Changing a nanobody against a DUF86 protein

The surface this nanobody covered, on a DUF86 domain-containing protein from Eubacteriales, was mostly helical, with greasy side chains lying among charged and polar ones. The structures and binding effects described here were computed rather than measured, and they could be mistaken.

Target sequence: MPRIEDSERDINIISHILDYCRDIETTHAEFSRSKEKFFLTRTYQNAVGMCVLQIGELVKHLSPAFTKAHPSIDWRSAARARDIYAHHYGRMDFEIAWETATTVIDELTAFCEEYLS

Starting nanobody: QVQLQESGGGLVQAGGSLRLSCAASGGTVSRYDMGWFRQAPGKEREFVAASFEGRGYTYYADSVRGRFTISRDNAKNTVYLEMNSLKPEDTAVYYCAANSSGDPGSLLEEYIEFWGQGTQVTVSS

The predicted pose of the binder on its target:
């Protein structure tokens, strides 16, 4: 059984993850969720990238009990996205960055909203 | 202030190849994000290709991906657009574009600081 303090920490982490997901959604709205604008605009890339890095760091601190209980999200891949960004920022594969910023973040947003409701 | 002059346009048969050149003066291409745009008669100018200096990153419009290649020759202070497998729909005036690689670091048309005069490419069937 998870400890009460682990449950409280996990809830706080999910709340912060959702905040970053919503920041990404706001950034998308500013640029009309345009793949072309993402590839051509450093500030769009950097704003999304900062959020993804923070999400990946937060995911690493989720308890093992939490991630086991919620297998609908690929938590390992979410955490590794942070590592890819941190190690390869200057040579980042922007096709992967776009997929992360759209498909992965949409799924994570939906999960976080449902979990916290 | 950098000045850009395109060359290498002309008439070519469909399936053919051309290389456009964009010679820079009054500035060094290595300090700029560089791109190519094109405008067909009666249409809006559209993005073709980009080369971002600080990231070594290139990007292409979907309509030209796999057929066109943007490259730089810093020794000649020149940017190229190699166009292969040309189609009649590639017919347009091609413009070289430059923006300093600082903030906002964008090659969206509204952020372009410097434009060349354009060079005509005509692809016949």
């Amino acid at each position: 059984m998870p400890r009460i303090e682990d449950s409280e920490r996990d809830i706080n982490i999910i709340s912060h993850i959702l905040d970053y997901c919503r920041d990404i959604e706001t950034t998308h709205a500013e640029f009309s969720r345009s793949k072309e604008k993402f590839f051509l605009t450093r500030t769009y890339q950097n704003a999304v990238g900062m959020c993804v890095l923070q999400i990946g760091e937060l995911v690493k601190h989720l308890s093992p009990a939490f991630t086991k209980a919620h297998p609908s999200i690929d938590w390992r891949s979410a955490a590794r996205a942070r590592d890819i960004y941190a190690h390869h920022y200057g040579r980042m594969d922007f096709e992967i960055a776009w997929e992360t910023a759209t498909t992965v973040i949409d799924e994570l947003t939906a999960f976080c909203e449902e979990y916290l409701s | 202030q950098v000045q850009l002059q395109e060359s290498g346009g002309g008439l070519v048969q469909a399936g053919g190849s051309l290389r456009l050149s964009c010679a820079a003066s009054g500035g060094t291409v290595s300090r700029y994000d560089m791109g190519w745009f094109r405008q067909a008669p009666g249409k809006e100018r559209e993005f073709v290709a980009a080369s971002f200096e600080g990231r070594g990153y290139t990007y292409y419009a979907d309509s030209v991906r796999g057929r066109f290649t943007i490259s730089r020759d810093n020794a000649k202070n020149t940017v190229y657009l190699e166009m292969n497998s040309l189609k009649p729909e590639d017919t347009a005036v091609y413009y070289c574009a430059a923006n300093s690689s600082g903030d906002p670091g964008s090659l969206l048309e509204e952020y372009i600081e410097f434009w060349g005069q354009g060079t005509q490419v005509t692809v016949s069937s």

Numbering runs sequentially along each chain, without an antibody scheme. At the start, the binder's CDR2 loop reached target residues F39, L40, Q45, N46 and F94. Its CDR3 ran along the target from K37 to R42, and its framework residue F47 rested on target L40. Each variant was built on, and compared with, the best design so far, called the template.

1. Y111N replaced a CDR3 tyrosine that had no steady contact with the target. The prediction was that this mutant should bind more avidly than the template, and it became the new template. The asparagine made no steady contact either, so any effect was probably indirect. Binder F47 and Y59 gained packing on target E36, and binder F52 on target F39, while some contacts with target L40 and R42 disappeared.

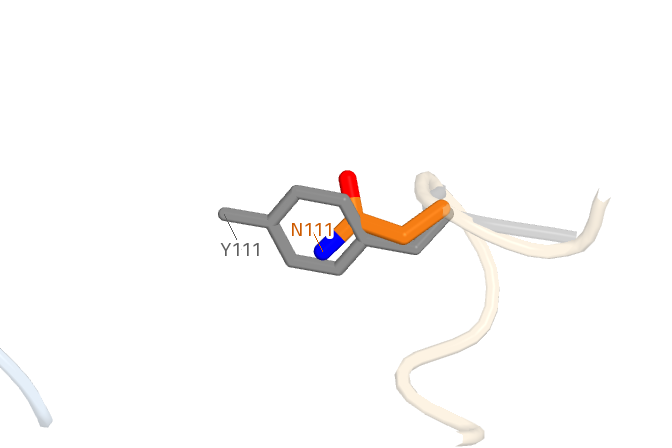
Y111N, with the old side chain gray and the new one orange; target residues, blue in these close-ups, are too distant to be drawn here. Only one of the repeated predictions is pictured each time, with dashes for its possible hydrogen bonds; only those that persist from model to model count as bonds in the text.

2. F52V, D103E and G105S came together. In CDR2, F52 had packed on target F39 and L40, while in CDR3, D103 had grazed target R42 and G105 had grazed L40 and T41. With these changes the template was predicted to be outperformed, so all three were kept. The new residues touched the target only lightly, and backbone hydrogen bonds shifted around target R42 and T43. No single change could be credited, but the ring at position 52 appeared dispensable.

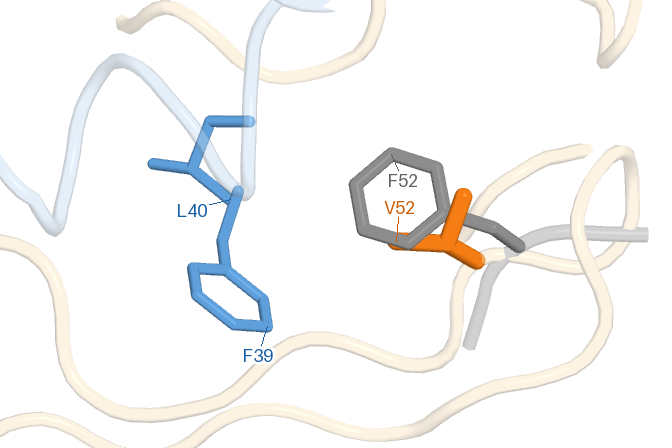
F52V beside target F39 and L40.

3. R55S shortened a CDR2 arginine that hydrogen-bonded to target Q45 and N46 and packed on F94 and R42, despite sharing the latter's positive charge. Predicted binding was greatly diminished, and no reliable pose emerged. Serine was probably too short to reach those partners.

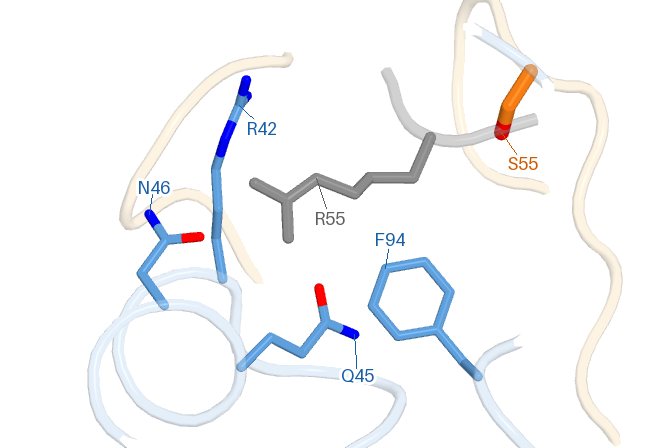
R55S, laid onto the earlier design's pose, with target R42, Q45, N46 and F94.

4. R55W put a large aromatic in place of the same arginine. Against the template, this variant lost heavily on predicted affinity, again without a trustworthy pose. Bulk alone seemed insufficient, perhaps because tryptophan lacks arginine's flexible reach and multiple hydrogen-bond donors.

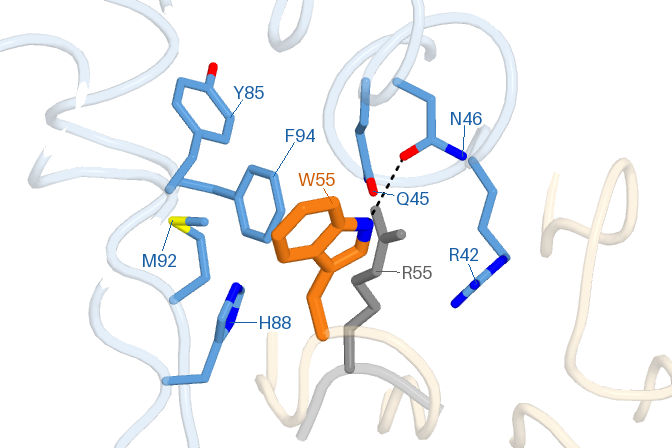
R55W amid target residues including R42, Q45, N46 and F94.

5. Y59N removed a CDR2 ring that lay against target E36 and F39. In a word, the prediction was worse, and by a wide margin. The binder could not be placed with confidence. A small amide probably could not supply the broad packing surface of tyrosine.

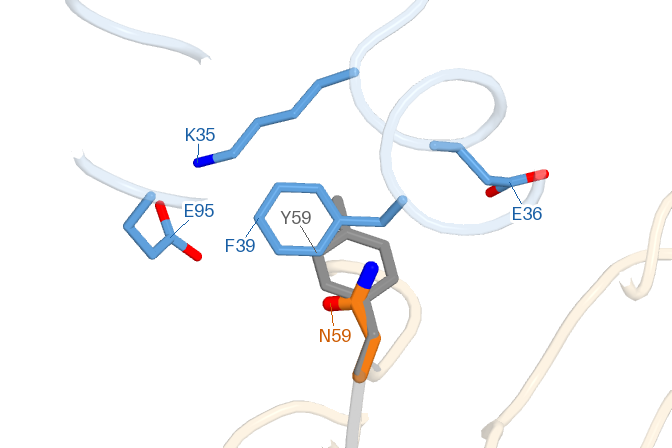
Y59N, laid onto the earlier design's pose, with target K35, E36, F39 and E95.

6. Y57N, E103Y and S106D were combined. In CDR2, Y57 had packed on target F39 and F94 and hydrogen-bonded to Q45 and the F39 backbone. In CDR3, E103 had brushed target R42, and S106 had rested on L40. According to the prediction, the trio made the binder far worse at holding the target, with no dependable pose. Losing the well-connected Y57 was a plausible cause, though a new charge beside greasy L40 could also have hurt.

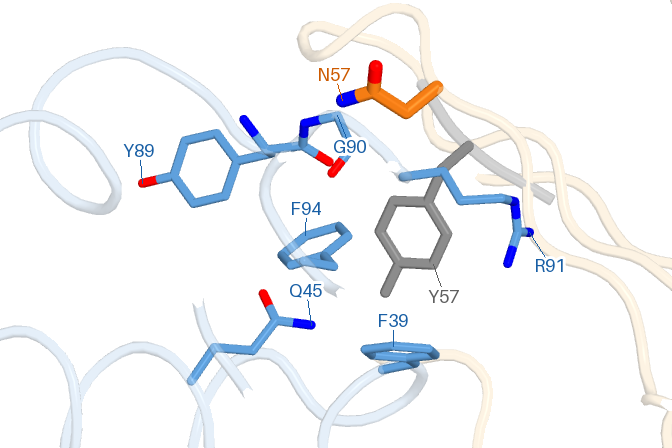
Y57N with nearby target residues including F39, Q45 and F94.

7. L108F enlarged a CDR3 leucine that packed on target K37 and T41. The mutant was expected to bind much less avidly than the template. Phenylalanine kept K37 but lost T41, and a new hydrogen bond from the binder's G56 backbone to target R91 did not compensate. A rigid ring may have fitted this spot less well than a branched chain.

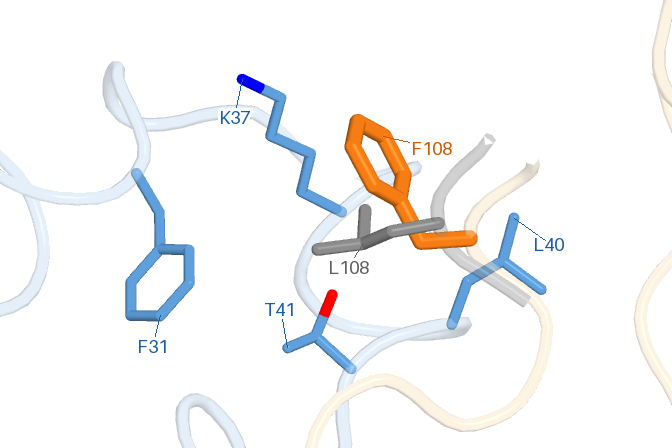
L108F near target F31, K37, L40 and T41.

8. P104Y replaced a CDR3 proline whose backbone hydrogen-bonded to that of target R42 and T43. The modelled variant outperformed the template and took its place. The tyrosine only skimmed those residues, and binder S101 lost its bond to R42. However, binder S105 gained a backbone bond to target R42, L107 packed on target L40, and Y57 on target R91. Removing proline's constraint may have let the loop settle differently.

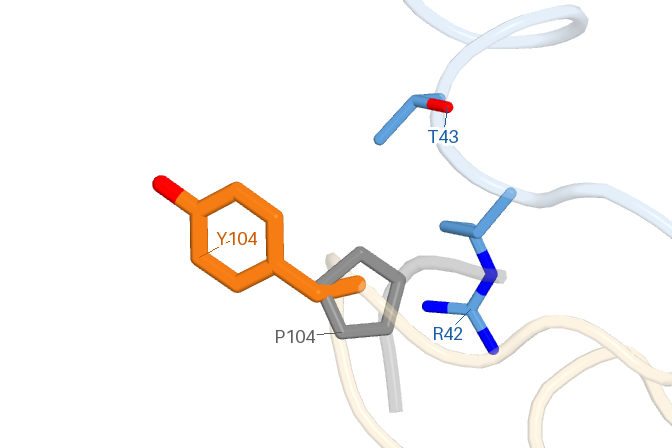
P104Y beside target R42 and T43.

9. G54R and R55E in CDR2 were joined by S106N in CDR3. G54 had grazed target R42, S106 had grazed L40 and T41, and R55 had contacted R42, Q45, N46 and F94. Computed binding was sharply diminished, leaving no credible pose. An acid near target R42 might look attractive, but it gave up arginine's hydrogen-bond donors, and another positive charge arrived next door. The three effects could not be separated.

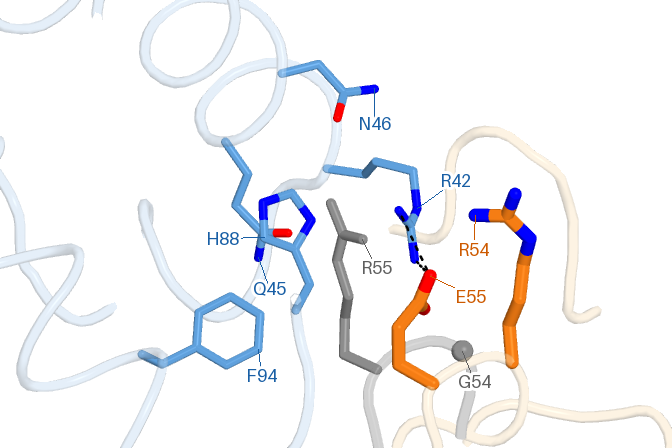
R55E and G54R with target R42, Q45, N46, H88 and F94.

10. R31D reversed the charge of a CDR1 residue with no lasting target contact. The variant roughly tied with the template on predicted affinity and was not kept. The aspartate also stayed clear of the target, which probably explains why its charge mattered so little.

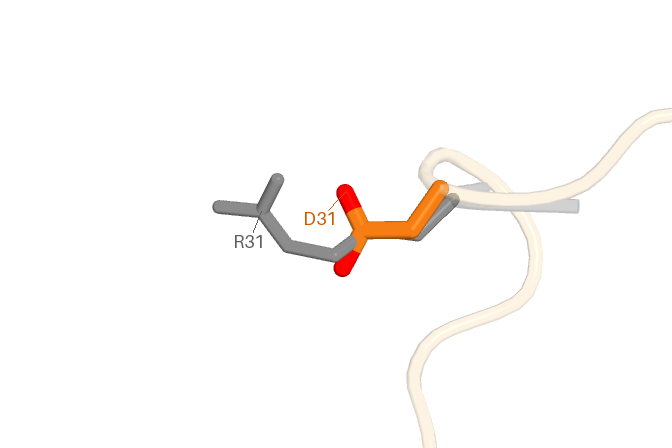
R31D, with no target residue close enough to be drawn.

11. E109D shortened a CDR3 acid that did not steadily touch the target. The one-word summary of this prediction was neutral, and the template stayed. Aspartate kept the charge and made no steady contact of its own, so little seemed to be at stake.

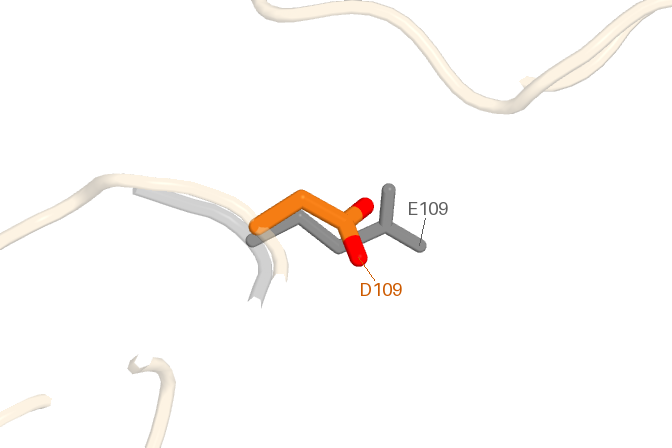
E109D, with no target residue near enough to show.

12. Y59M offered a flexible, greasy chain in place of the ring on target E36 and F39. The change was predicted to make the binder far worse at holding the target. Methionine still packed on both residues, and binder D33 gained a salt bridge to target R42, although binder Y57 lost target R91. These contacts did not readily explain so large a drop, but together with Y59N it suggested that tyrosine's flat shape mattered.

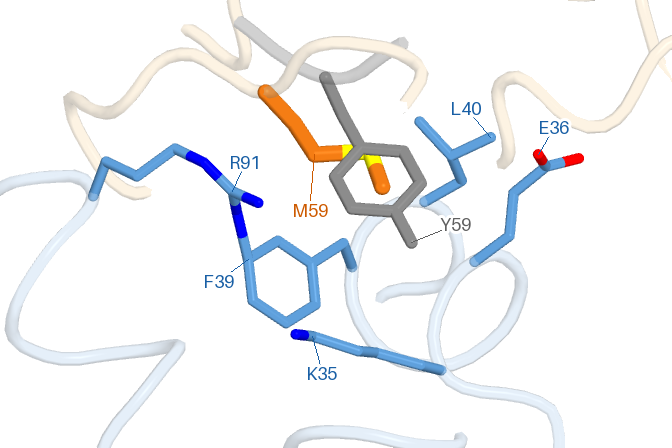
Y59M with target K35, E36, F39, L40 and R91.

13. A50P changed a CDR2 alanine in faint contact with target L40. The computed mutant bound far less avidly than the template and had no reliable pose. So light a contact hardly accounted for that. Proline, which restricts the backbone and lacks an amide hydrogen, may have distorted the strand leading toward binder R55, Y57 and Y59.

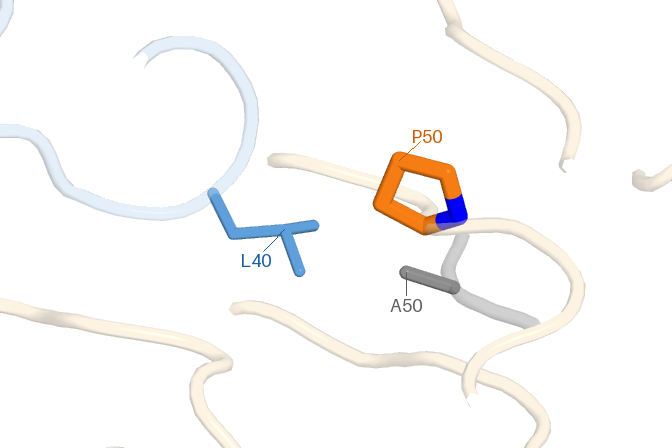
A50P beside target L40.

14. R55K, G102V and L107R altered the CDR2 arginine bonded to target Q45 and N46, along with two CDR3 residues. The G102 backbone had hydrogen-bonded to target R42, while L107 had packed on target L40 and bonded to its backbone. The template was predicted to remain much the better binder, and the variant's placement was uncertain. Lysine offers less hydrogen-bonding breadth than arginine, valine restricts a backbone more than glycine, and R107 brought charge to a greasy contact. Any of these could have contributed.

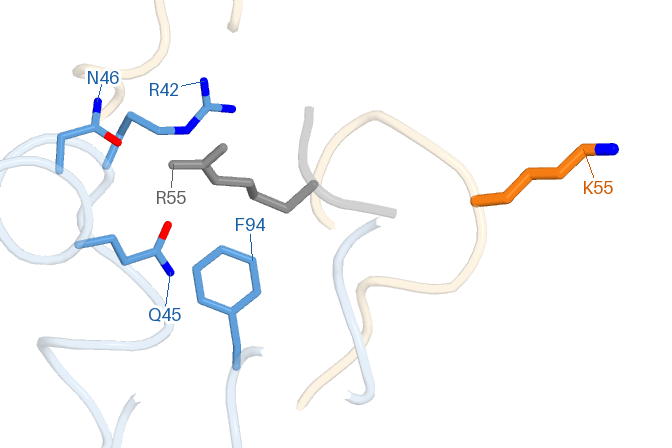
R55K, laid onto the earlier design's pose, with target R42, Q45, N46 and F94.

15. Y59R put a positive charge where the tyrosine packed on target E36 and F39. Modelled binding was severely diminished, with no convincing pose. Pairing with E36 was conceivable, but arginine, like asparagine and methionine, apparently could not stand in for the ring.

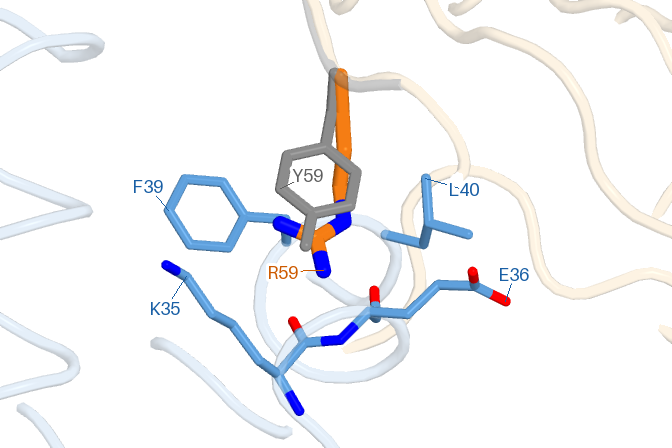
Y59R, laid onto the earlier design's pose, with target K35, E36, F39 and L40.

16. G102S added a small side chain where the CDR3 backbone hydrogen-bonded to target R42. On predicted affinity this was about a tie, so the template was retained. The bond survived, although binder Y57 lost its packing on target R91. A contact made through the backbone could presumably accommodate a small addition.

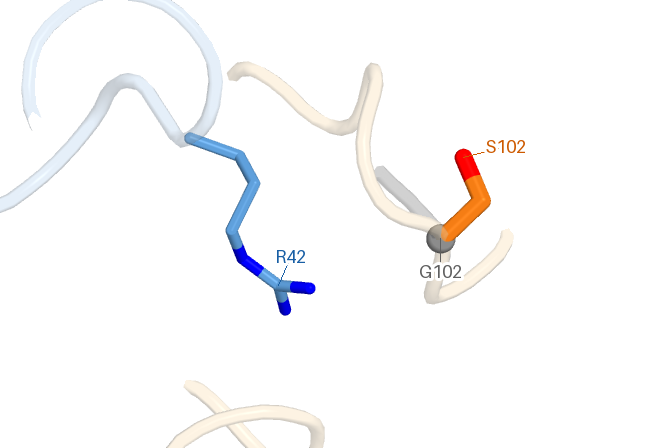
G102S beside target R42.

17. G54M gave a long side chain to the CDR2 glycine that grazed target R42. The prediction, in a word, was worse. Methionine packed on R42, while binder Y57 lost target R91. That loss had also accompanied the neutral G102S, so a likelier reason was that the CDR2 turn benefited from glycine's small size or backbone freedom.

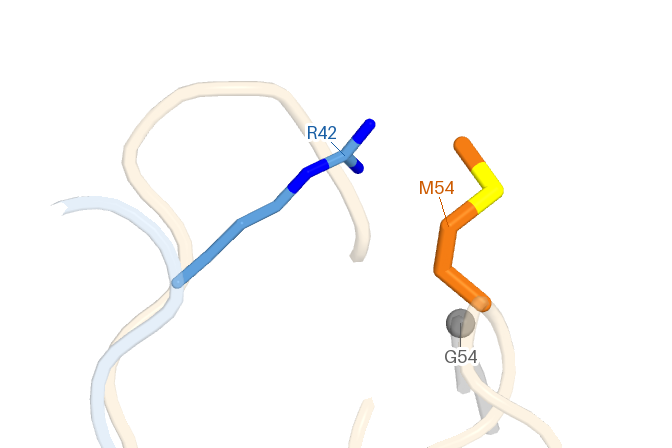
G54M beside target R42.

The best design came from variant 8 and carried F52V, D103E, P104Y, G105S and Y111N. It was predicted to bind far better than the starting nanobody, with moderate confidence in the modelled interface.

Final nanobody: QVQLQESGGGLVQAGGSLRLSCAASGGTVSRYDMGWFRQAPGKEREFVAASVEGRGYTYYADSVRGRFTISRDNAKNTVYLEMNSLKPEDTAVYYCAANSSGEYSSLLEENIEFWGQGTQVTVSS

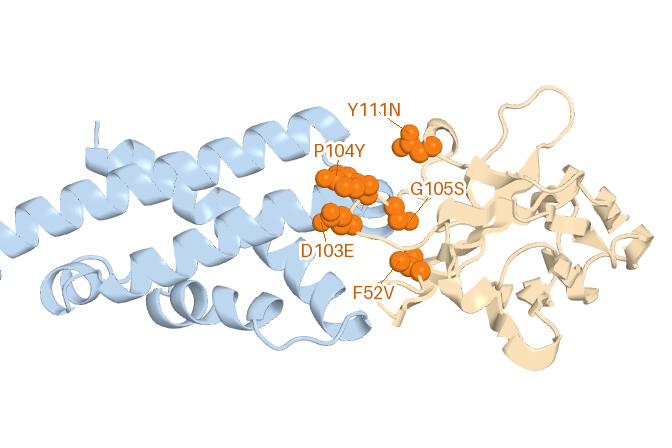
The final complex, with the target pale blue, the binder pale orange and the side chains that differ from the start as orange spheres.

For this target, the predictions favored three long or aromatic side chains in CDR2. Arginine at 55 bonded to target Q45 and N46, even with R42 nearby. Tyrosine at 59 lay on target E36 and F39. Tyrosine at 57 bridged target F39, Q45, R91 and F94, though it was never changed alone.

They also favored greasy cover for target L40, supplied by binder F47, L107 and L108, and a CDR3 backbone able to bond with target L40 and R42 through positions 102, 105 and 107. The predicted gains came from changes around these anchors, while binder positions 31 and 109 tolerated the changes tried. The things to avoid, on these predictions, were replacing R55 or Y59, proline at 50, a long side chain at 54 and phenylalanine at 108.